Consider one acidic residue: on this target an aspartate sits in a helix, right beside a phenylalanine, and in the starting model the binder met it with both an aromatic ring and a positive charge. The target was an archaeal protein containing an NYN domain, and the binder was a 63-residue minibinder. All the structures and all the outcomes came from computation; nothing here was measured.

The target sequence: MKKVVLFIDGNNFYFGLKKLYGDSRNLSLFNFKKFGEIMAGKNDLLRIFYYNASLDFSDNQEKYWKQQKFFERLKNTEKVKLILCRLQKRKIKGANQFHYVIKGDDIHLAVDMVKGAYENAFDVAVLVSGDGDFVRAVEVVQEKGKSVENAYFKSLFSWHLKQECSKSIRLTTNILDKCFDKPKPKKDLKTY
The starting binder: SDWKEIVVKYALELLQKLSSKGGNKELVKAIFELIVSFFRRRGDDEEDIREFEERFKELLNKI

A model of the two together, with the target as the first chain:
Amino acid sequence: MKKVVLFIDGNNFYFGLKKLYGDSRNLSLFNFKKFGEIMAGKNDLLRIFYYNASLDFSDNQEKYWKQQKFFERLKNTEKVKLILCRLQKRKIKGANQFHYVIKGDDIHLAVDMVKGAYENAFDVAVLVSGDGDFVRAVEVVQEKGKSVENAYFKSLFSWHLKQECSKSIRLTTNILDKCFDKPKPKKDLKTY
Amino acid sequence: SDWKEIVVKYALELLQKLSSKGGNKELVKAIFELIVSFFRRRGDDEEDIREFEERFKELLNKI
């Protein structure tokens, strides 16, 4: 039975979910263990790494609070490891404005994937991202005799990443609907 | 100072940790090349990339 590790590009995944579901689902109810089990299939799911940057509270308090709620459920999920990097401001060249660039989390993901291949930590890496910047990492992992499977959203797609990976899985509502937990009952019944 | 220097320092610290305790030179080189590929795809300043390459060469000479 093959050993499977998931490497989730958090921004890519969260935006994919948000675009796919909008407000029709409470994204904080997304169960990443169920997701990892579906991605691993009959194979042995060892670990789920989720890479992201924290939003700055002062920039958008509502988005920050929603992200923190999402991260809290993530951290409480079996086999899931949340890896947070600080968000970096980057001045737009030749302009008096900034945009946020998440540099450390994608590098960290790619490094962990390559390191894991060299250390025989997995047989299969499931790269959950549509970002073509990961193509070189995928090449290196597969040169070490490991398989990389690409799970991606239609809206965040890279042709080169799909071509390089040994298998590609488009993330649809048919797959992802199975990953949402039921809301917990309210405690108004405990008045007893 | 510059946020790019913070990212470069982070990358060099990661490479240093991988090379300590008789680290795998093949792995260290592979990760270095991977990080350079990220900098170039992201349009990072070529001078910053060259500084990173020079400091990595110094790291390799120590191991």

That aspartate is the target's Asp133. The binder's Phe38 packed on it, along with the target's Asp106, Ile107, Ala110 and Phe134, while the binder's Arg41 formed a salt bridge with it. The binder's first two helices made the interface. Each mutant was built on the incumbent, and its substitutions were kept only if it was predicted to bind better.

The first mutant put glutamine in place of Leu34, tyrosine in place of Arg42, alanine in place of Gly43 and glutamate in place of Asp44. As a result of these substitutions, predicted affinity toward the target was largely lost. Leu34, on helix 2, had packed on the target's Ala110, Arg136 and Ala137, and Arg42 had paired with Asp106. The model settled on no reliable placement for the mutant, so its new contacts are unknown. A polar side chain in a greasy spot may have hurt, as may the loss of a positive charge facing an acid.

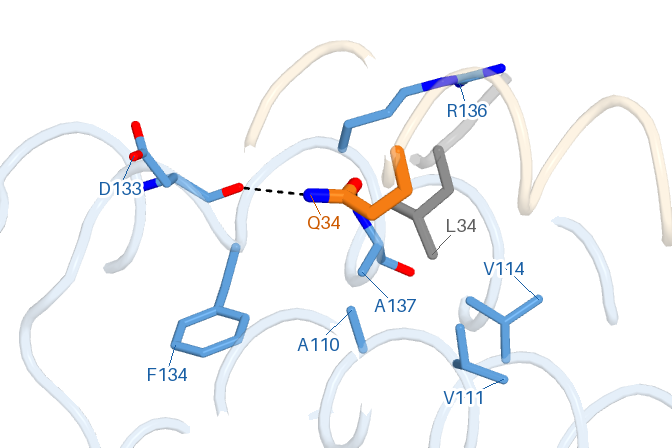
Glutamine in place of the binder's Leu34, near the target's Ala110, Arg136 and Ala137; old side chain gray, new one orange, target residues blue. Only one of the repeated predictions is pictured each time, with dashes for its possible hydrogen bonds; the discussion ignores those that don't recur across predictions.

Next came asparagine in place of Phe38 and lysine in place of Arg42. Bottom line on the pair: poorer predicted binding. Phe38 had covered the target's Ile107 and Ala110 as well as the two aspartates, and asparagine is smaller and polar. Lysine kept the positive charge at 42, so the lost ring is the likelier culprit, though the two changes were never separated and the mutant's pose was unreliable.

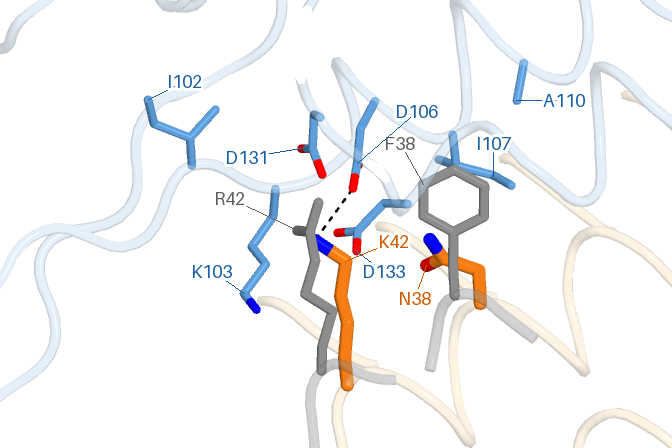
Asparagine in place of Phe38 and lysine in place of Arg42, near the target's Asp106, Ile107, Ala110 and Asp133.

Another mutant carried glycine in place of Asp2, leucine in place of Val7, threonine in place of Gly22 and tyrosine in place of Ser37. With these four, the binder likely ranked above the incumbent in predicted binding, and all four were carried forward. Leu7, on helix 1, now packed on the target's Ile102, where valine had only brushed Lys103 and Ile107. Tyr37, on helix 2, packed on Arg136, which serine had hardly reached. Larger side chains probably filled space at both places; positions 2 and 22 had no steady contact before or after.

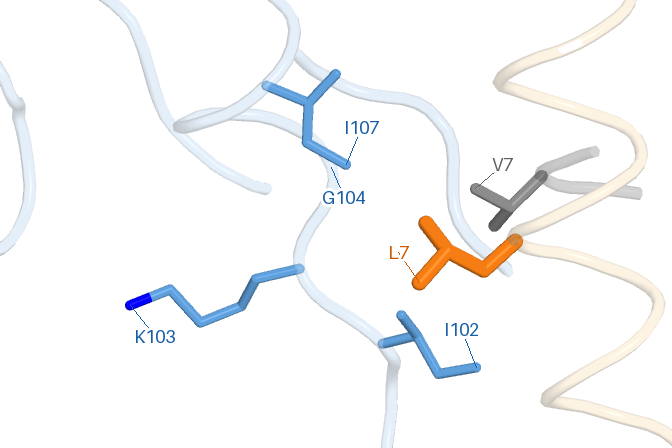
Leucine in place of the binder's Val7, near the target's Ile102, Lys103 and Ile107.

On that incumbent, phenylalanine replaced Tyr10, asparagine replaced Leu27 and phenylalanine replaced Tyr37. This triple mutant probably bound far less strongly, by prediction. Tyr10 had hydrogen-bonded to the target's His108, a bond phenylalanine has no hydroxyl to make. Leu27 had packed on Lys115 and Tyr118, where asparagine offers less greasy surface. Either loss might explain the drop, and no trustworthy pose showed which mattered.

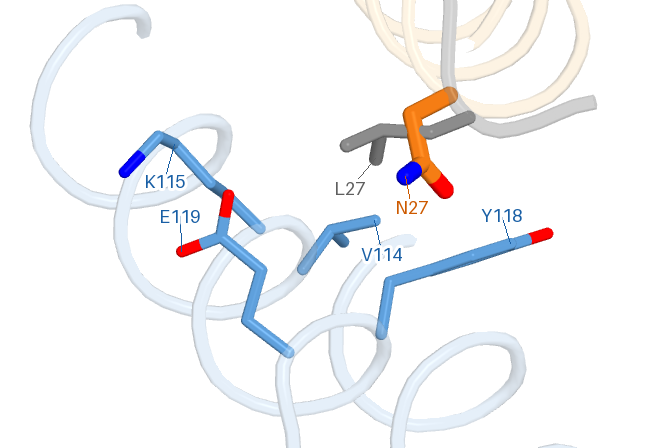
Asparagine in place of the binder's Leu27, laid onto the earlier design's pose, near the target's Val114, Lys115 and Tyr118.

The next mutant had histidine in place of Tyr10, methionine in place of Leu14, isoleucine in place of Leu18 and glutamate in place of Lys21. As a result of these substitutions, predicted affinity toward the target was gained, and all four stayed. His10 kept the hydrogen bond to His108, Met14 reached His108 as well as Val111, and Glu21 formed a salt bridge with Lys115. Ile18 made weaker contact than leucine had. Swapping a positive charge for a negative one opposite a lysine is a plausible source of the gain.

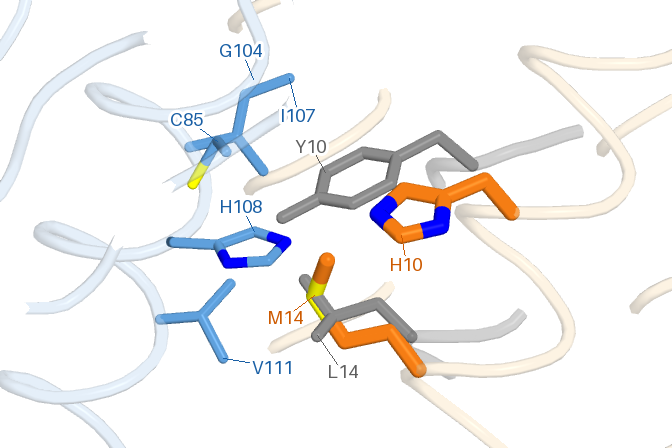
Histidine in place of Tyr10 and methionine in place of Leu14, near the target's Gly104, His108 and Val111.

Then phenylalanine went in place of Asn24 and methionine in place of Leu34. Bottom line on this mutant: much poorer predicted binding. Leu34 by now packed on the target's Ala110, Val111, Val114, Arg136 and Ala137, whereas Asn24 had only grazed Tyr118. Methionine is also greasy, so polarity cannot be the complaint; its different shape may have suited the pocket less. With no dependable pose, the phenylalanine could equally be to blame.

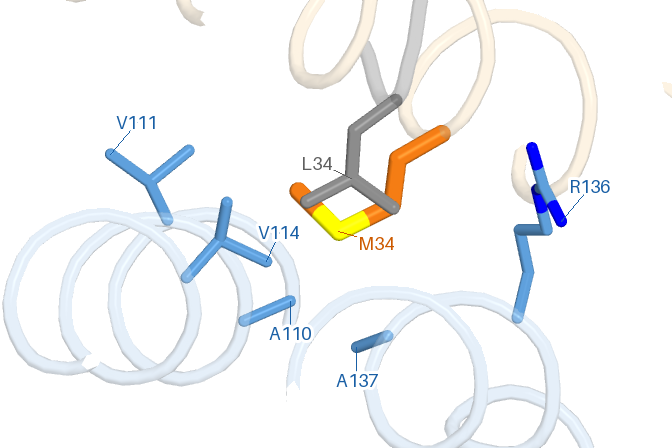
Methionine in place of the binder's Leu34, near the target's Ala110, Val111, Val114, Arg136 and Ala137.

Aspartate in place of Glu21 came with methionine in place of Leu27. With this pair, the binder likely ranked below the incumbent in predicted binding. Asp21 lost the salt bridge to Lys115, presumably because its side chain is shorter. Met27 still packed on Lys115 and Tyr118 but gave up Val114, and Ile31 lost Val114 too.

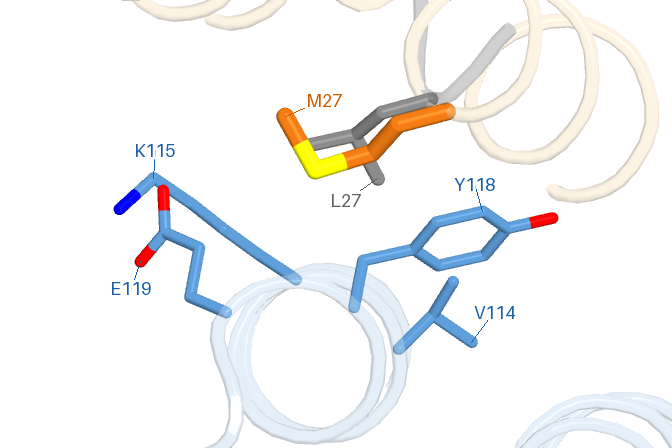
Methionine in place of the binder's Leu27, near the target's Val114, Lys115 and Tyr118.

A further mutant had valine in place of Ile18, arginine in place of Leu27, arginine in place of Ile35 and tyrosine in place of Arg42. It probably bound far less strongly, by prediction. Arg27 would have set a positive charge near the target's Lys115, a likely clash of like charges. Arg42, whose side chain had been hydrogen-bonding to the backbone of Lys103, was gone as well. The model gave no firm pose to judge these by.

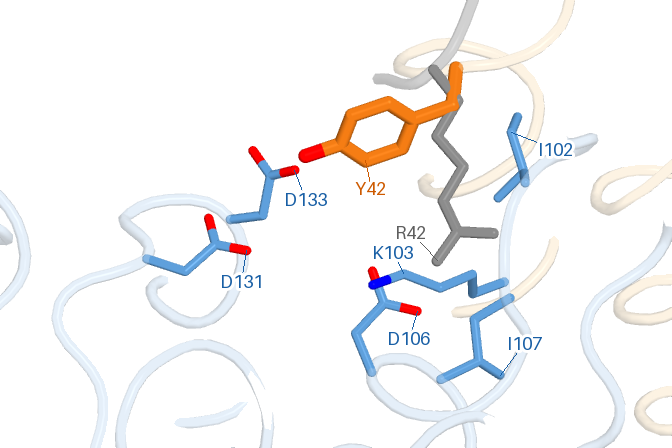
Tyrosine in place of the binder's Arg42, laid onto the earlier design's pose, near the target's Lys103, Asp106 and Ile107.

Now arginine replaced both His10 and Glu21, valine replaced Phe39, and tyrosine replaced Arg42. As a result of these substitutions, predicted affinity toward the target was lost. The bond to His108 and the salt bridge to Lys115 both vanished, and Val39 no longer packed on Ile107. Tyr42 did pack on Ile107, but without the old bond to Lys103. Reversing the charge opposite Lys115 probably contributed.

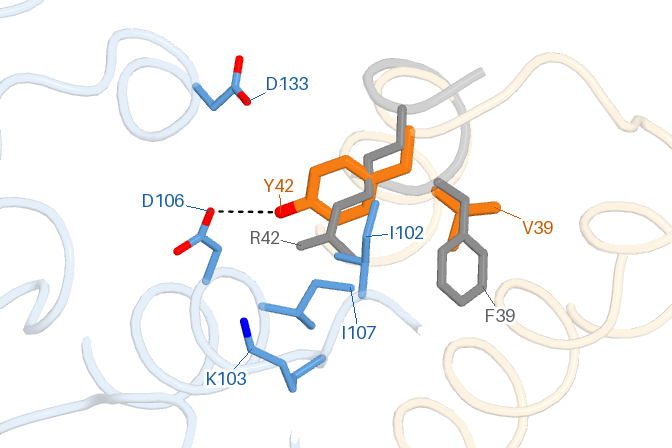
Valine in place of Phe39 and tyrosine in place of Arg42, near the target's Lys103, Asp106 and Ile107.

Proline in place of Phe38 was paired with tyrosine in place of Arg42. Bottom line on the pair: much poorer predicted binding. The binder shifted on the target, neither new side chain kept a steady contact, and Arg41 lost its salt bridge with Asp133. Proline tends to disrupt the middle of a helix, which may be why.

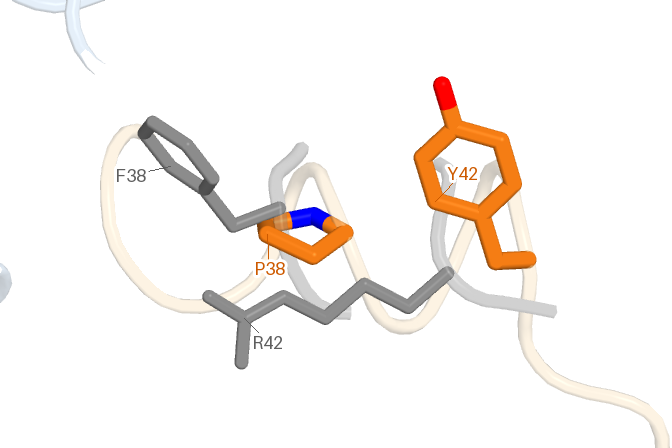
Proline in place of Phe38 and tyrosine in place of Arg42, with the old binder laid onto the new pose and no target residue close enough to be drawn.

Leucine in place of Ile35 came with arginine in place of Glu53. With these two, the binder likely ranked above the incumbent in predicted binding, and both were kept. The contacts don't explain it: position 35 grazed the target's Ile107 and Val111 before and after, and position 53, on helix 3, had no steady contact.

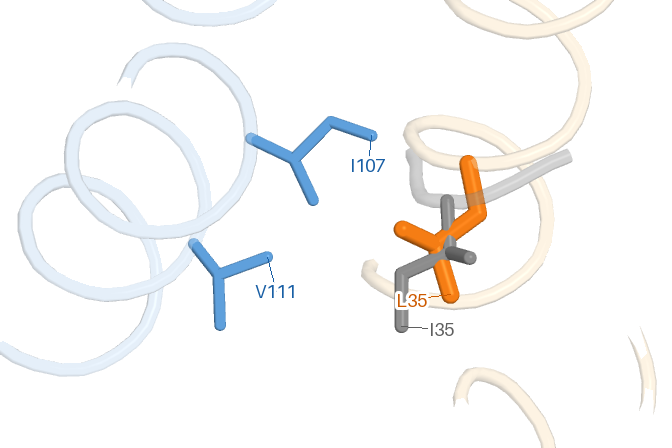
Leucine in place of the binder's Ile35, near the target's Ile107 and Val111.

Aspartate then replaced Trp3, asparagine replaced Ile6, glutamate replaced Tyr37 and histidine replaced Arg41. The mutant probably bound less strongly, by prediction. Asp3 gained a salt bridge with Arg90 and Asn6 a hydrogen bond to Gln88, yet Trp3's packing on Val101 was lost, as was Arg41's salt bridge with Asp133. The new polar contacts evidently didn't make up for what went missing.

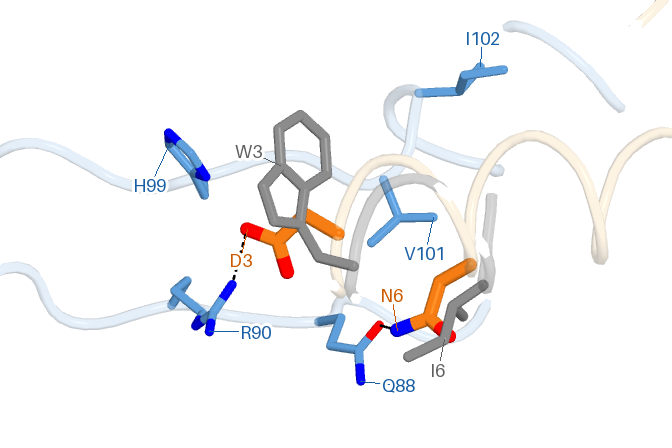
Aspartate in place of Trp3 and asparagine in place of Ile6, near the target's Gln88, Arg90 and Val101.

Leucine in place of Glu21, glycine in place of Leu27 and tryptophan in place of Tyr37 followed. As a result of these substitutions, predicted affinity toward the target was largely lost. Leu21 packed on Lys115 and Glu119, and Trp37 on Asp133 and Arg136, so both gained packing. But Gly27, with no side chain to speak of, merely grazed Tyr118, and that gap is a reasonable suspect alongside the lost salt bridge at 21.

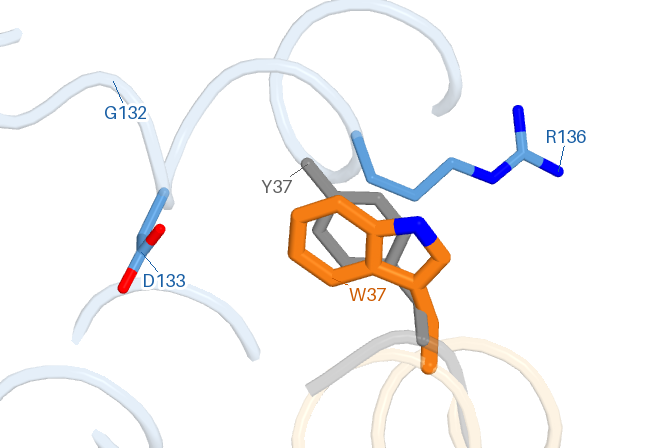
Tryptophan in place of the binder's Tyr37, near the target's Asp133 and Arg136.

Another mutant put alanine in place of Ile6, tryptophan in place of Leu34, glycine in place of Leu35 and isoleucine in place of Phe38. Bottom line: much poorer predicted binding. Two of the busiest positions, 34 and 38, changed size at once, one growing and one shrinking. A poor fit is the likely trouble, but no reliable pose came out to confirm it.

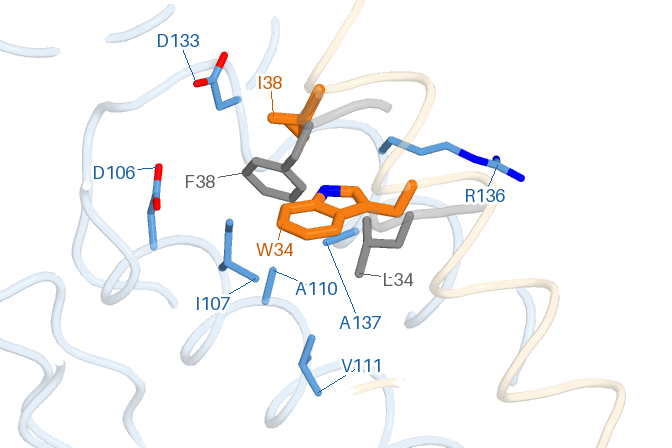
Tryptophan in place of Leu34 and isoleucine in place of Phe38, near the target's Asp106, Ile107, Ala110, Arg136 and Ala137.

Valine in place of Ile31, tyrosine in place of Asp44 and glutamate in place of Arg50 were tried together. With them, the binder likely ranked above the incumbent in predicted binding, and all three were kept. Val31 held Val111 but let go of Val114. Elsewhere Ile6 packed on Ile102, Leu7 packed on Ile107, and His10 bonded to His108, while Trp3 lost Arg90 and Val101. Positions 44 and 50 touched nothing steadily, so the source of the gain is unclear.

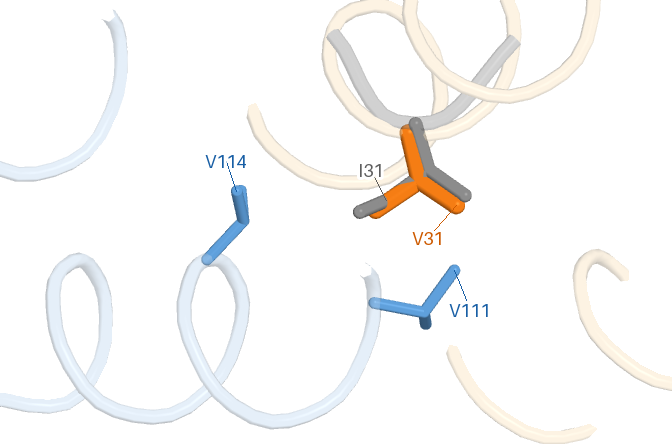
Valine in place of the binder's Ile31, near the target's Val111 and Val114.

Aspartate in place of Glu26, glutamate in place of Ala30, isoleucine in place of Leu34 and threonine in place of Phe39 made up the next mutant. It probably bound less strongly, by prediction. Glu30 gained a salt bridge with Arg136, but Ile34 kept only Val114 and Arg136, losing Ala110, Val111 and Ala137. Isoleucine is as greasy as leucine, so shape is the likelier issue there.

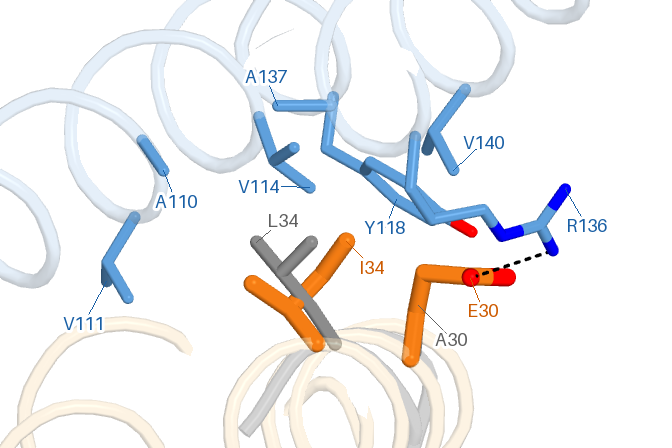
Isoleucine in place of Leu34 and glutamate in place of Ala30, near the target's Ala110, Val111, Tyr118, Arg136 and Ala137.

That left the incumbent with Val31, Tyr44 and Glu50 as the overall best, predicted to bind far better than the starting design.

The final binder: SGWKEILVKHALEMLQKISSETGNKELVKAVFELLVYFFRRRGYDEEDIEEFRERFKELLNKI

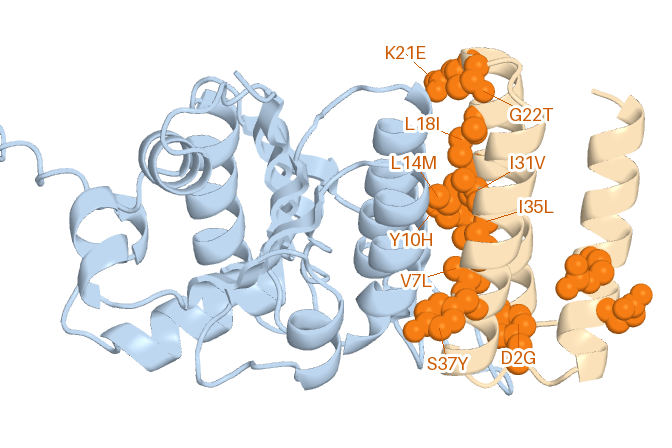
The whole final complex, with the target pale blue, the binder pale orange, and the side chains that differ from the start shown as orange spheres.

So what does this target want from a binder? The predictions favor a greasy core on helix 2: leucine at 34 over glutamine, methionine, tryptophan or isoleucine, leucine at 27 over asparagine, methionine, arginine or glycine, and phenylalanine at 38 over asparagine, proline or isoleucine. All those replacements came in company, so no single one is proven harmful. Around that core, charge should answer charge: arginine at 41 and 42 facing Asp133 and Asp106, and glutamate at 21 facing Lys115. Tyrosine at 42 lost every time, always alongside other changes. Position 10 seems to want a side chain that can hydrogen-bond to His108, and position 37 a tyrosine against Arg136. What to avoid, on these predictions, is polar or missing side chains in the core, positive charge beside Lys115, and trading established packing for a new polar contact.